Designing a helical minibinder against a Rhizobium glycosyltransferase

The site on this Rhizobium glycosyltransferase poses a problem of mixed chemistry. Its helices and loops expose tyrosine, methionine and leucine side chains among charged groups and backbone atoms. A binder must cover the nonpolar surface while finding partners for the polar groups it takes out of water. All structures and outcomes here are computed predictions, and none comes from an experiment.

Target sequence, possibly one domain of the enzyme: MSFVGGISRHHGKAIPLLEYLAETTPIQFFGYGAKTLPRASPIRKRHNGEVWGPDMYRALARSRITVNRHINVAENNANNMRLYEATGVGSLLITDRKDNLGEIFDVGKEVVAYSSPEEAAELVRYYIDHPDEAEAIAKAGQARTLKDHTYKSRMEELKPILERYLEERG

Starting minibinder, 69 residues: SKAARIRELLAEAEKVMAEYDEGTRIIAALKDEGGEEASRLIDVQSRLQEERKAEIDKLSRQIARLLNS

Modelled complex:
Amino acid sequence: MSFVGGISRHHGKAIPLLEYLAETTPIQFFGYGAKTLPRASPIRKRHNGEVWGPDMYRALARSRITVNRHINVAENNANNMRLYEATGVGSLLITDRKDNLGEIFDVGKEVVAYSSPEEAAELVRYYIDHPDEAEAIAKAGQARTLKDHTYKSRMEELKPILERYLEERG
Amino acid sequence: SKAARIRELLAEAEKVMAEYDEGTRIIAALKDEGGEEASRLIDVQSRLQEERKAEIDKLSRQIARLLNS
Repeated sequence: MSFVGGISRHHGKAIPLLEYLAETTPIQFFGYGAKTLPRASPIRKRHNGEVWGPDMYRALARSRITVNRHINVAENNANNMRLYEATGVGSLLITDRKDNLGEIFDVGKEVVAYSSPEEAAELVRYYIDHPDEAEAIAKAGQARTLKDHTYKSRMEELKPILERYLEERG
Repeated sequence: SKAARIRELLAEAEKVMAEYDEGTRIIAALKDEGGEEASRLIDVQSRLQEERKAEIDKLSRQIARLLNS
């Protein structure tokens, strides 16, 4: 199971969550910025280097469970892409609760949300111990992403707008 | 014309987008299969996915430049 994302001191609000997960679950970390953390950090002990491009997909594909956290300094597209990349390859997504998450996924059936570090760790431990339930949610999230959150889906929304624009200019 | 060029770039982007979406399905199937060979094939598809994302970004930037010209 993995966390993929930024883990520098610049991501300060997320660091206590990740430290708690490192101390209480078998989580592995992938991402940039770990060297800015103290040497004693439990995150650094489990860090597997920066993952960009192909290495990111491989880490997500090999993880039955992916923990995610939205951060204020990250672009929304990068955070949104992580949601779809993890679910698209069939990983169970455990992510922080946000007001709009229910607009993207059926929370509890397609993805799992937490509101605290303690809840995140409990959910990770639960789904490690209940792999059939984890797989059912992961498959439902995957089906949703492959149906509604693909490039094809985005292009189907965009094309009428662009054609109307081009007709007005043409 | 500008509109004709934009439509041509959109068609190219749609082809690469379809390849990307299929690549996601291939990786998912290889994850379900498991094993060392599947892992190596996931590595290949992951490299292709990054190349596909970069090409889509490039085409999108070309379209944006034409829309703003």

The binder meets the site with two helices. Helix 1 runs from target L166 past target M155 and Y151 to target V89, while helix 2 passes target R62, Y57 and P54 and ends near target Y165. Each step makes substitutions in the template, meaning the best design so far. Residues belong to the binder unless labelled as the target's.

1. I6Q with R47L scores far below the starting template. I6 in helix 1 rests against target L166 and R47 in helix 2 against target P54, but the variant cannot be placed reliably. A polar amide may suit the leucine poorly, although neither substitution is tested alone.

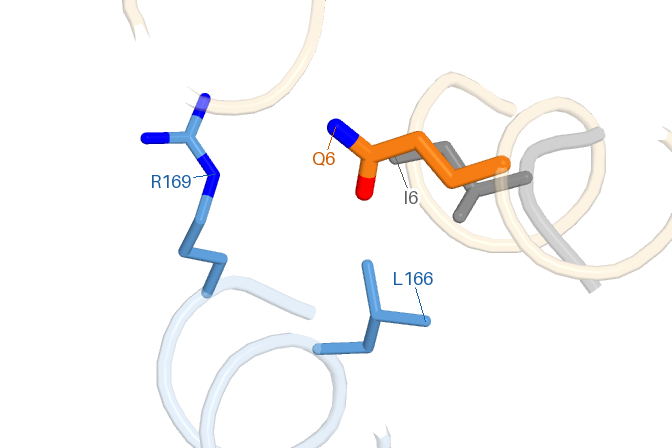
I6Q beside target L166 and R169, with the old side chain gray, the new one orange and target residues blue. Only one of the repeated predictions is pictured each time, with dashes for its possible hydrogen bonds; the text goes by what most predictions agree on, which may be fewer bonds.

2. With A28L and I42W, predicted binding is weaker. A28 only grazes target G88, V89 and Q142, and I42 just reaches target A61. Both substitutions add bulk, and the binding geometry becomes uncertain. Crowding at either position is plausible, since a light contact need not mean there is space to fill.

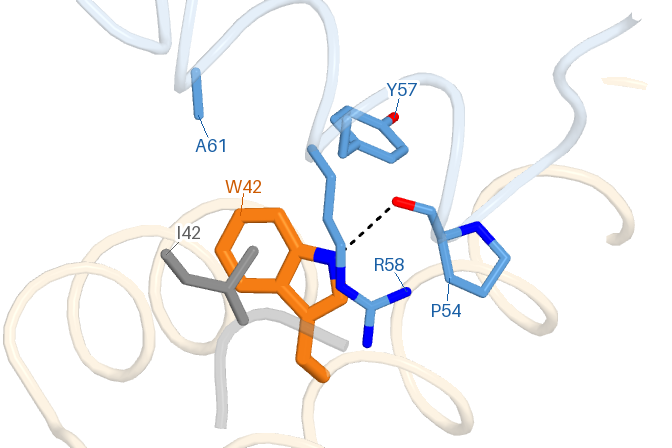
I42W with target P54, Y57, R58 and A61.

3. R25Y ranks worse than the template. The helix 1 arginine lies against target L146 and hydrogen bonds to its backbone. No dependable arrangement emerges for the variant, but a rigid tyrosine ring probably cannot reproduce the reach of a long, flexible hydrogen bond donor.

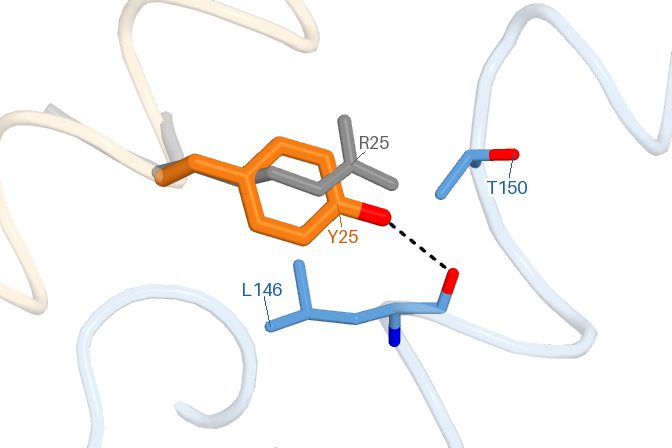
R25Y near target L146 and T150.

4. Pairing M17V with S46Y makes predicted binding much weaker. In the template, M17 lies against target Y151 and M155, and S46 against target Y57. Valine shortens one side chain while tyrosine greatly enlarges the other, so a gap, a clash or both could explain why the variant finds no clear position.

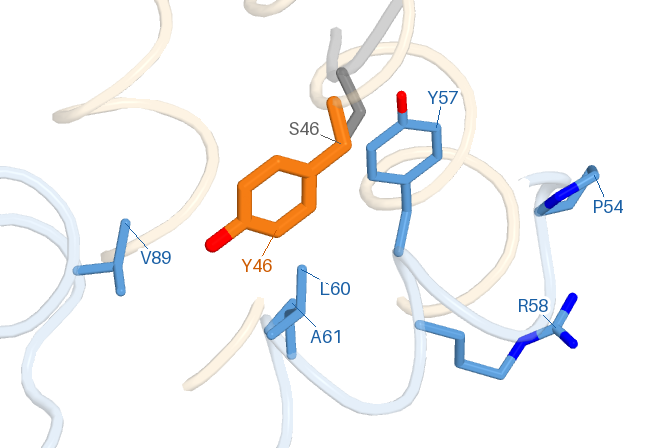
S46Y among target P54, Y57, R58, L60, A61 and V89.

5. R7K, D21H and S46W together rank far worse. R7 forms a salt bridge with target E163, D21 hydrogen bonds to the backbone of target Y151 and K152, and S46 touches target Y57. The new contacts cannot be assigned. Lysine preserves the charge, so the other two substitutions are likelier causes, though none is isolated.

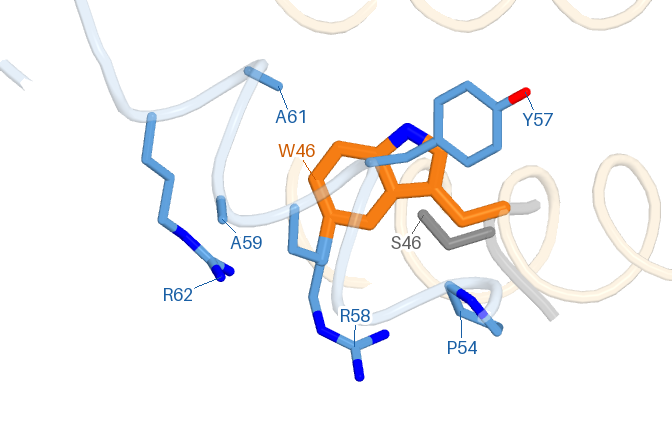
S46W with target P54, Y57, R58, A61 and R62.

6. R47A scores about level with the template and is not carried forward. Alanine touches target P54 as arginine does. This suggests that the contact needs only the base of the side chain, and that the positive charge adds little.

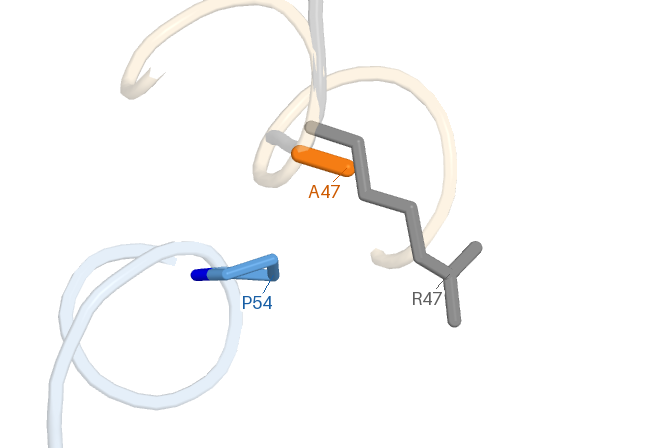
R47A next to target P54.

7. On substituting I56Y, the modelled interface deteriorates sharply. I56 reaches from helix 2 to the ring of target Y151, and the variant has no trustworthy placement. Because M17, Y20 and D21 also gather around that target residue, there may be no room for a second binder ring and its hydroxyl.

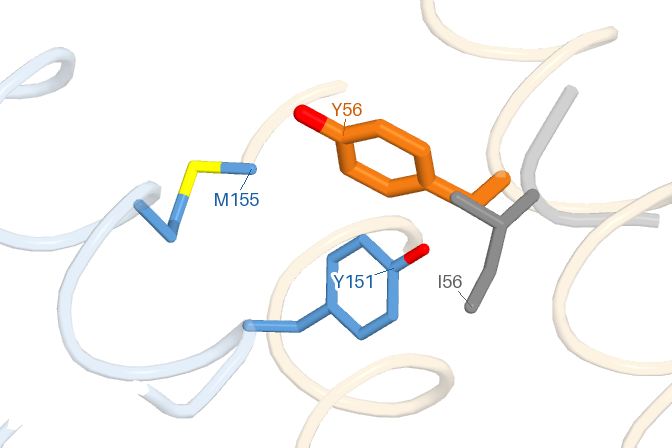
I56Y beside target Y151 and M155.

8. Q49S scores far below the template. Glutamine lies along target Y57, a reminder that polar side chains also offer packing surface. The serine variant yields no reliable complex, presumably because the short side chain leaves that ring less well covered.

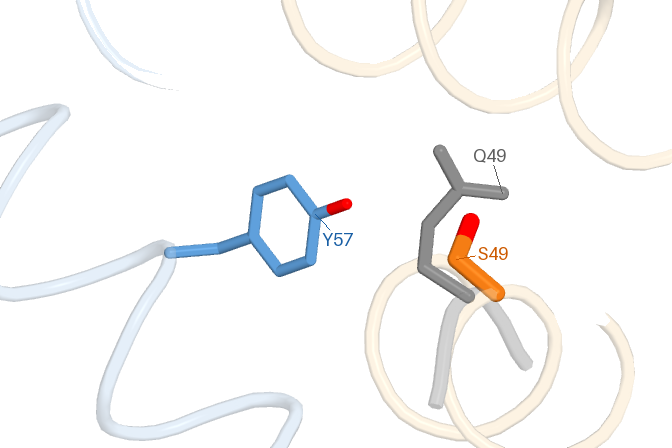
Q49S and target Y57.

9. For D21A, predicted binding is far weaker. The aspartate fits against target T150 and Y151 and hydrogen bonds to the backbone of target Y151 and K152. These residues begin a helix, where exposed amide groups welcome a carboxylate. A methyl group cannot accept their hydrogen bonds, which likely explains the loss of a well-defined binding mode.

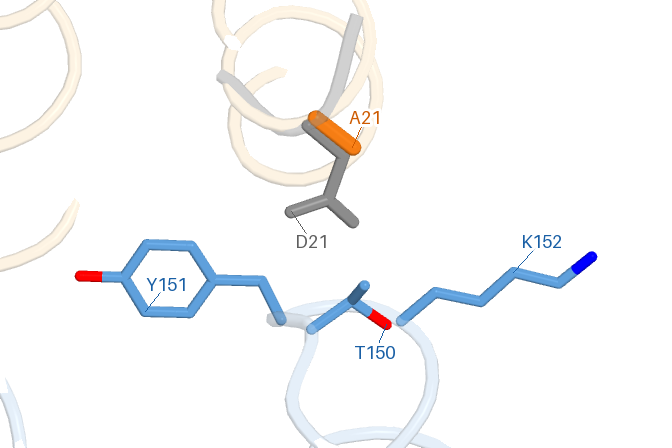
D21A, overlaid on the earlier design's pose, with target T150, Y151 and K152.

10. M17Q ranks far worse. Methionine spans target Y151 and M155, whereas the glutamine variant cannot be positioned with confidence. The two side chains have similar lengths, so the comparison points to polarity: an amide is costly to strip of water against a largely nonpolar patch.

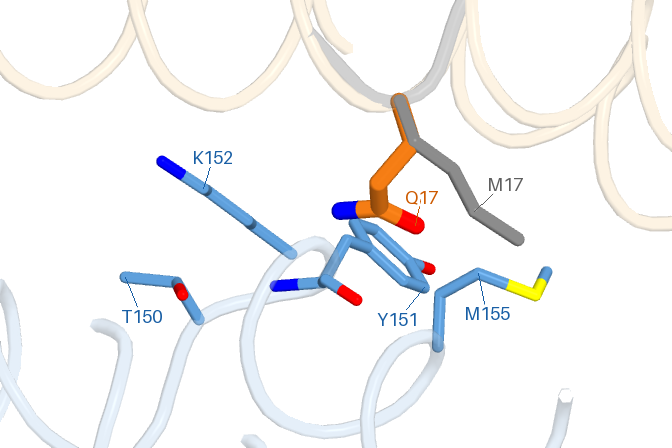
M17Q, overlaid on the earlier design's pose, with target T150, Y151, K152 and M155.

11. Combining R7G, D21L and E50R makes the modelled interface deteriorate greatly. The template uses these positions for the salt bridge to target E163, the backbone bonds at target Y151 and K152, and contact with target G53 and P54. The variant's contacts are uncertain. Step 9 suggests that losing D21 could suffice, leaving the other effects unknown.

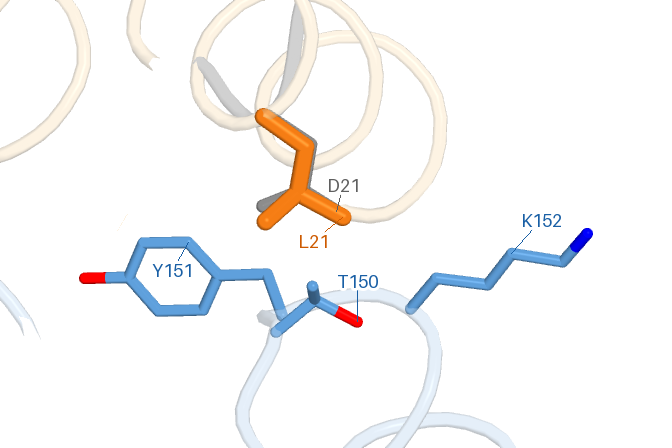
D21L, overlaid on the earlier design's pose, with target T150, Y151 and K152.

12. A28G with R47V scores above the starting design and becomes the template. V47 keeps the contact with target P54, and G28 still brushes target V89 and Q142 but no longer target G88. Elsewhere, K31 loses its hydrogen bond to the backbone of target S63. These contacts do not explain the gain, and neither substitution can be credited alone.

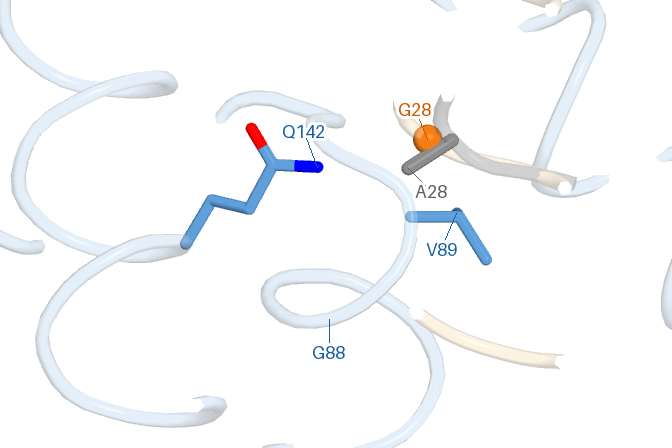
A28G near target G88, V89 and Q142.

13. M17Q, Y20H and L41G together rank worse than the new template. Q17 reaches target Y151 but loses target M155. H20 keeps the tyrosine's hydrogen bond to target Y57 and its contact with target Y151, yet no longer packs against the former. Position 41 has no lasting target contact in either form, though glycine may loosen helix 2. K31 and S39 gain hydrogen bonds, while K2 approaches the like-charged target R169. Lost packing is a plausible cause, consistent with step 10.

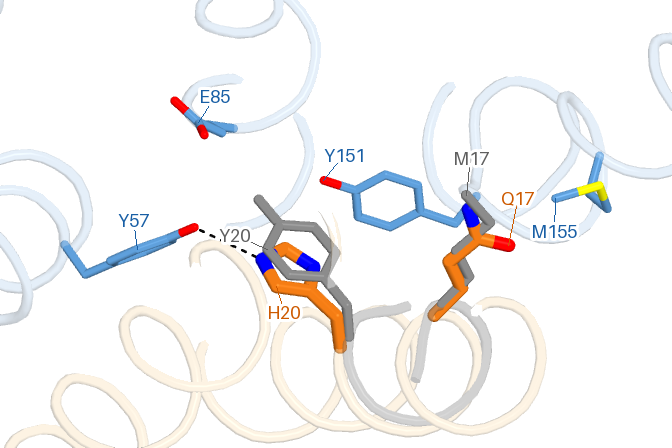
Y20H and M17Q with target Y57, E85, Y151 and M155.

14. With E50D, predicted binding is stronger, and the substitution joins the template. Aspartate retains the contacts with target G53 and P54 and adds target Y57. The charge is unchanged, so the gain probably comes from the fit of a side chain that is one methylene shorter.

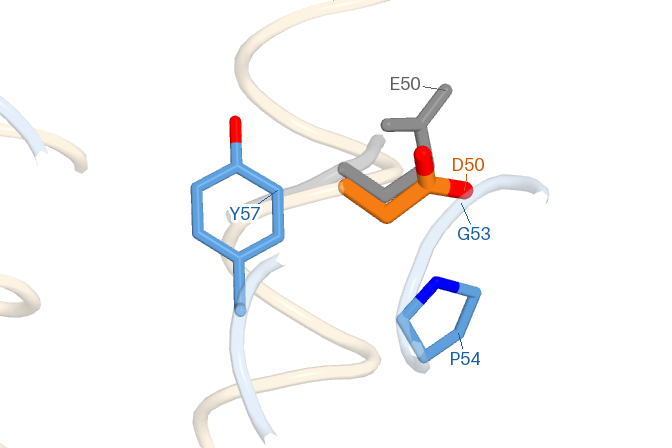
E50D beside target G53, P54 and Y57.

15. Y20I scores below the template. Tyrosine touches both target Y57 and Y151, while isoleucine reaches only the latter. S46 and V47 also leave target P54, S46 meets target R58, and K31 trades packing against target A61 for backbone bonds to target A61 and V89. A ring spanning both target tyrosines may help to seat the whole binder.

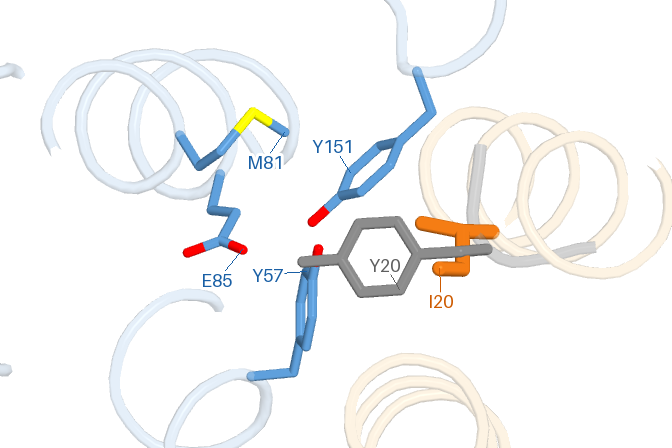
Y20I with target Y57, M81, E85 and Y151.

16. With S39D, S46A and K53Q, the modelled interface improves, and all three enter the template. K53 lies against target M81, whereas Q53 hydrogen bonds to target Y151. A46 keeps target P54 but loses target Y57. D39 only skims target R62, giving up the serine's hydrogen bonds, and A3 gains contact with target L166. The new glutamine bond and alanine's preference for helices may outweigh the losses, but the contributions cannot be separated.

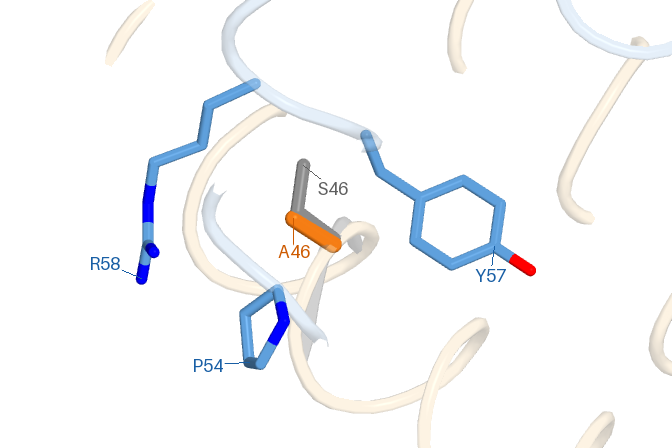
S46A near target P54, Y57 and R58.

17. M17I with K31M ranks far worse. In the template, M17 covers target Y151 and M155, while K31 rests on target A61 and hydrogen bonds to the backbone of target S63 and G90. No convincing complex is predicted for the variant. Branched isoleucine may fit poorly, and methionine cannot donate lysine's hydrogen bonds, so either could be responsible.

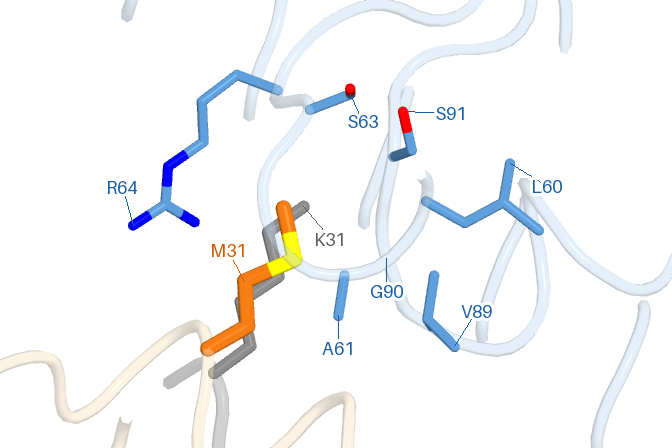
K31M among target A61, S63, V89, G90 and their neighbours.

18. K31L, D39A and L67S give weaker predicted binding. L31 contacts target A61 and V89 but lacks the backbone bonds, A39 loses the faint contact with target R62, and S67 gives up target L162 and Y165. I27 and A46 gain target Y57 as Y20 stops packing there, and L10 leaves target M155. Lost hydrogen bonds and lost nonpolar cover may both contribute.

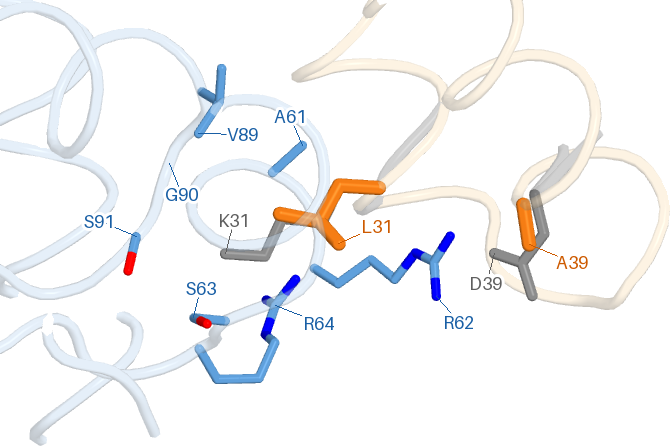
K31L and D39A with target A61, R62, S63, V89 and G90.

19. I42T with D50I scores far below the template. I42 makes only glancing contact with target A61, while D50 fits against target G53, P54 and Y57. The variant's placement is unreliable. Step 14 shows that position 50 is sensitive, which casts suspicion on D50I, but threonine could also destabilize helix 2.

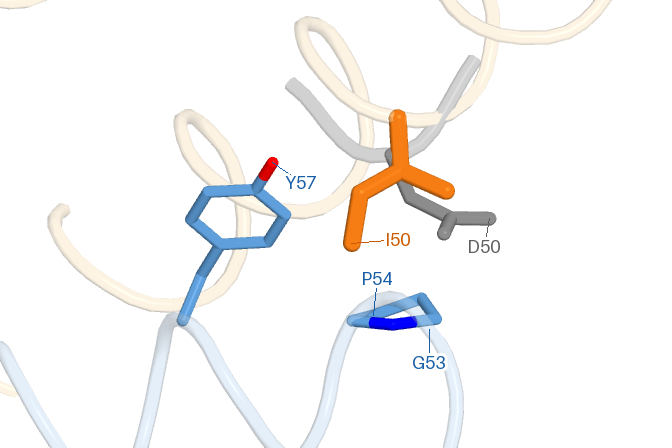
D50I, overlaid on the earlier design's pose, with target G53, P54 and Y57.

The best design is the template from step 16, carrying A28G, S39D, S46A, R47V, E50D and K53Q. It ranks far better than the start, and its interface is predicted with confidence.

Final sequence: SKAARIRELLAEAEKVMAEYDEGTRIIGALKDEGGEEADRLIDVQAVLQDERQAEIDKLSRQIARLLNS

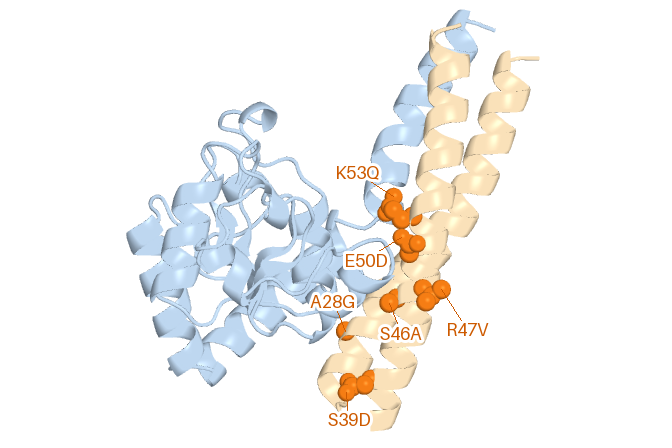
The final complex, with the target pale blue, the binder pale orange and side chains that differ from the start as orange spheres.

The predictions favor a binder built around target Y151 and Y57. Single substitutions give the clearest evidence: an aspartate at 21 for the exposed target backbone, a flexible nonpolar methionine at 17, a tyrosine at 20 spanning both rings, a compact aliphatic residue at 56, glutamine's length at 49, and the shorter acid at 50. Arginine is preferred to tyrosine at 25, although its contact with target L146 is not evident in the final interface.

With less certainty, they favor small residues at 28 and 46, glutamine at 53, lysine at 31 for the target's loop backbone, and leucine at 67. Position 47 tolerates alanine and carries valine in the best design. The model also retains nonpolar contacts from I6 and L10, with salt bridges from R7 to target E163, E14 to target K159, D32 to target K139, and D43 to target R58 and R62.

The predictions disfavor removing the carboxylate at 21, putting an amide at 17, shortening 20 or 49, and placing tyrosine at 56. Bulky residues at 28, 42 and 46 also appear only in designs that rank worse, though always alongside other substitutions.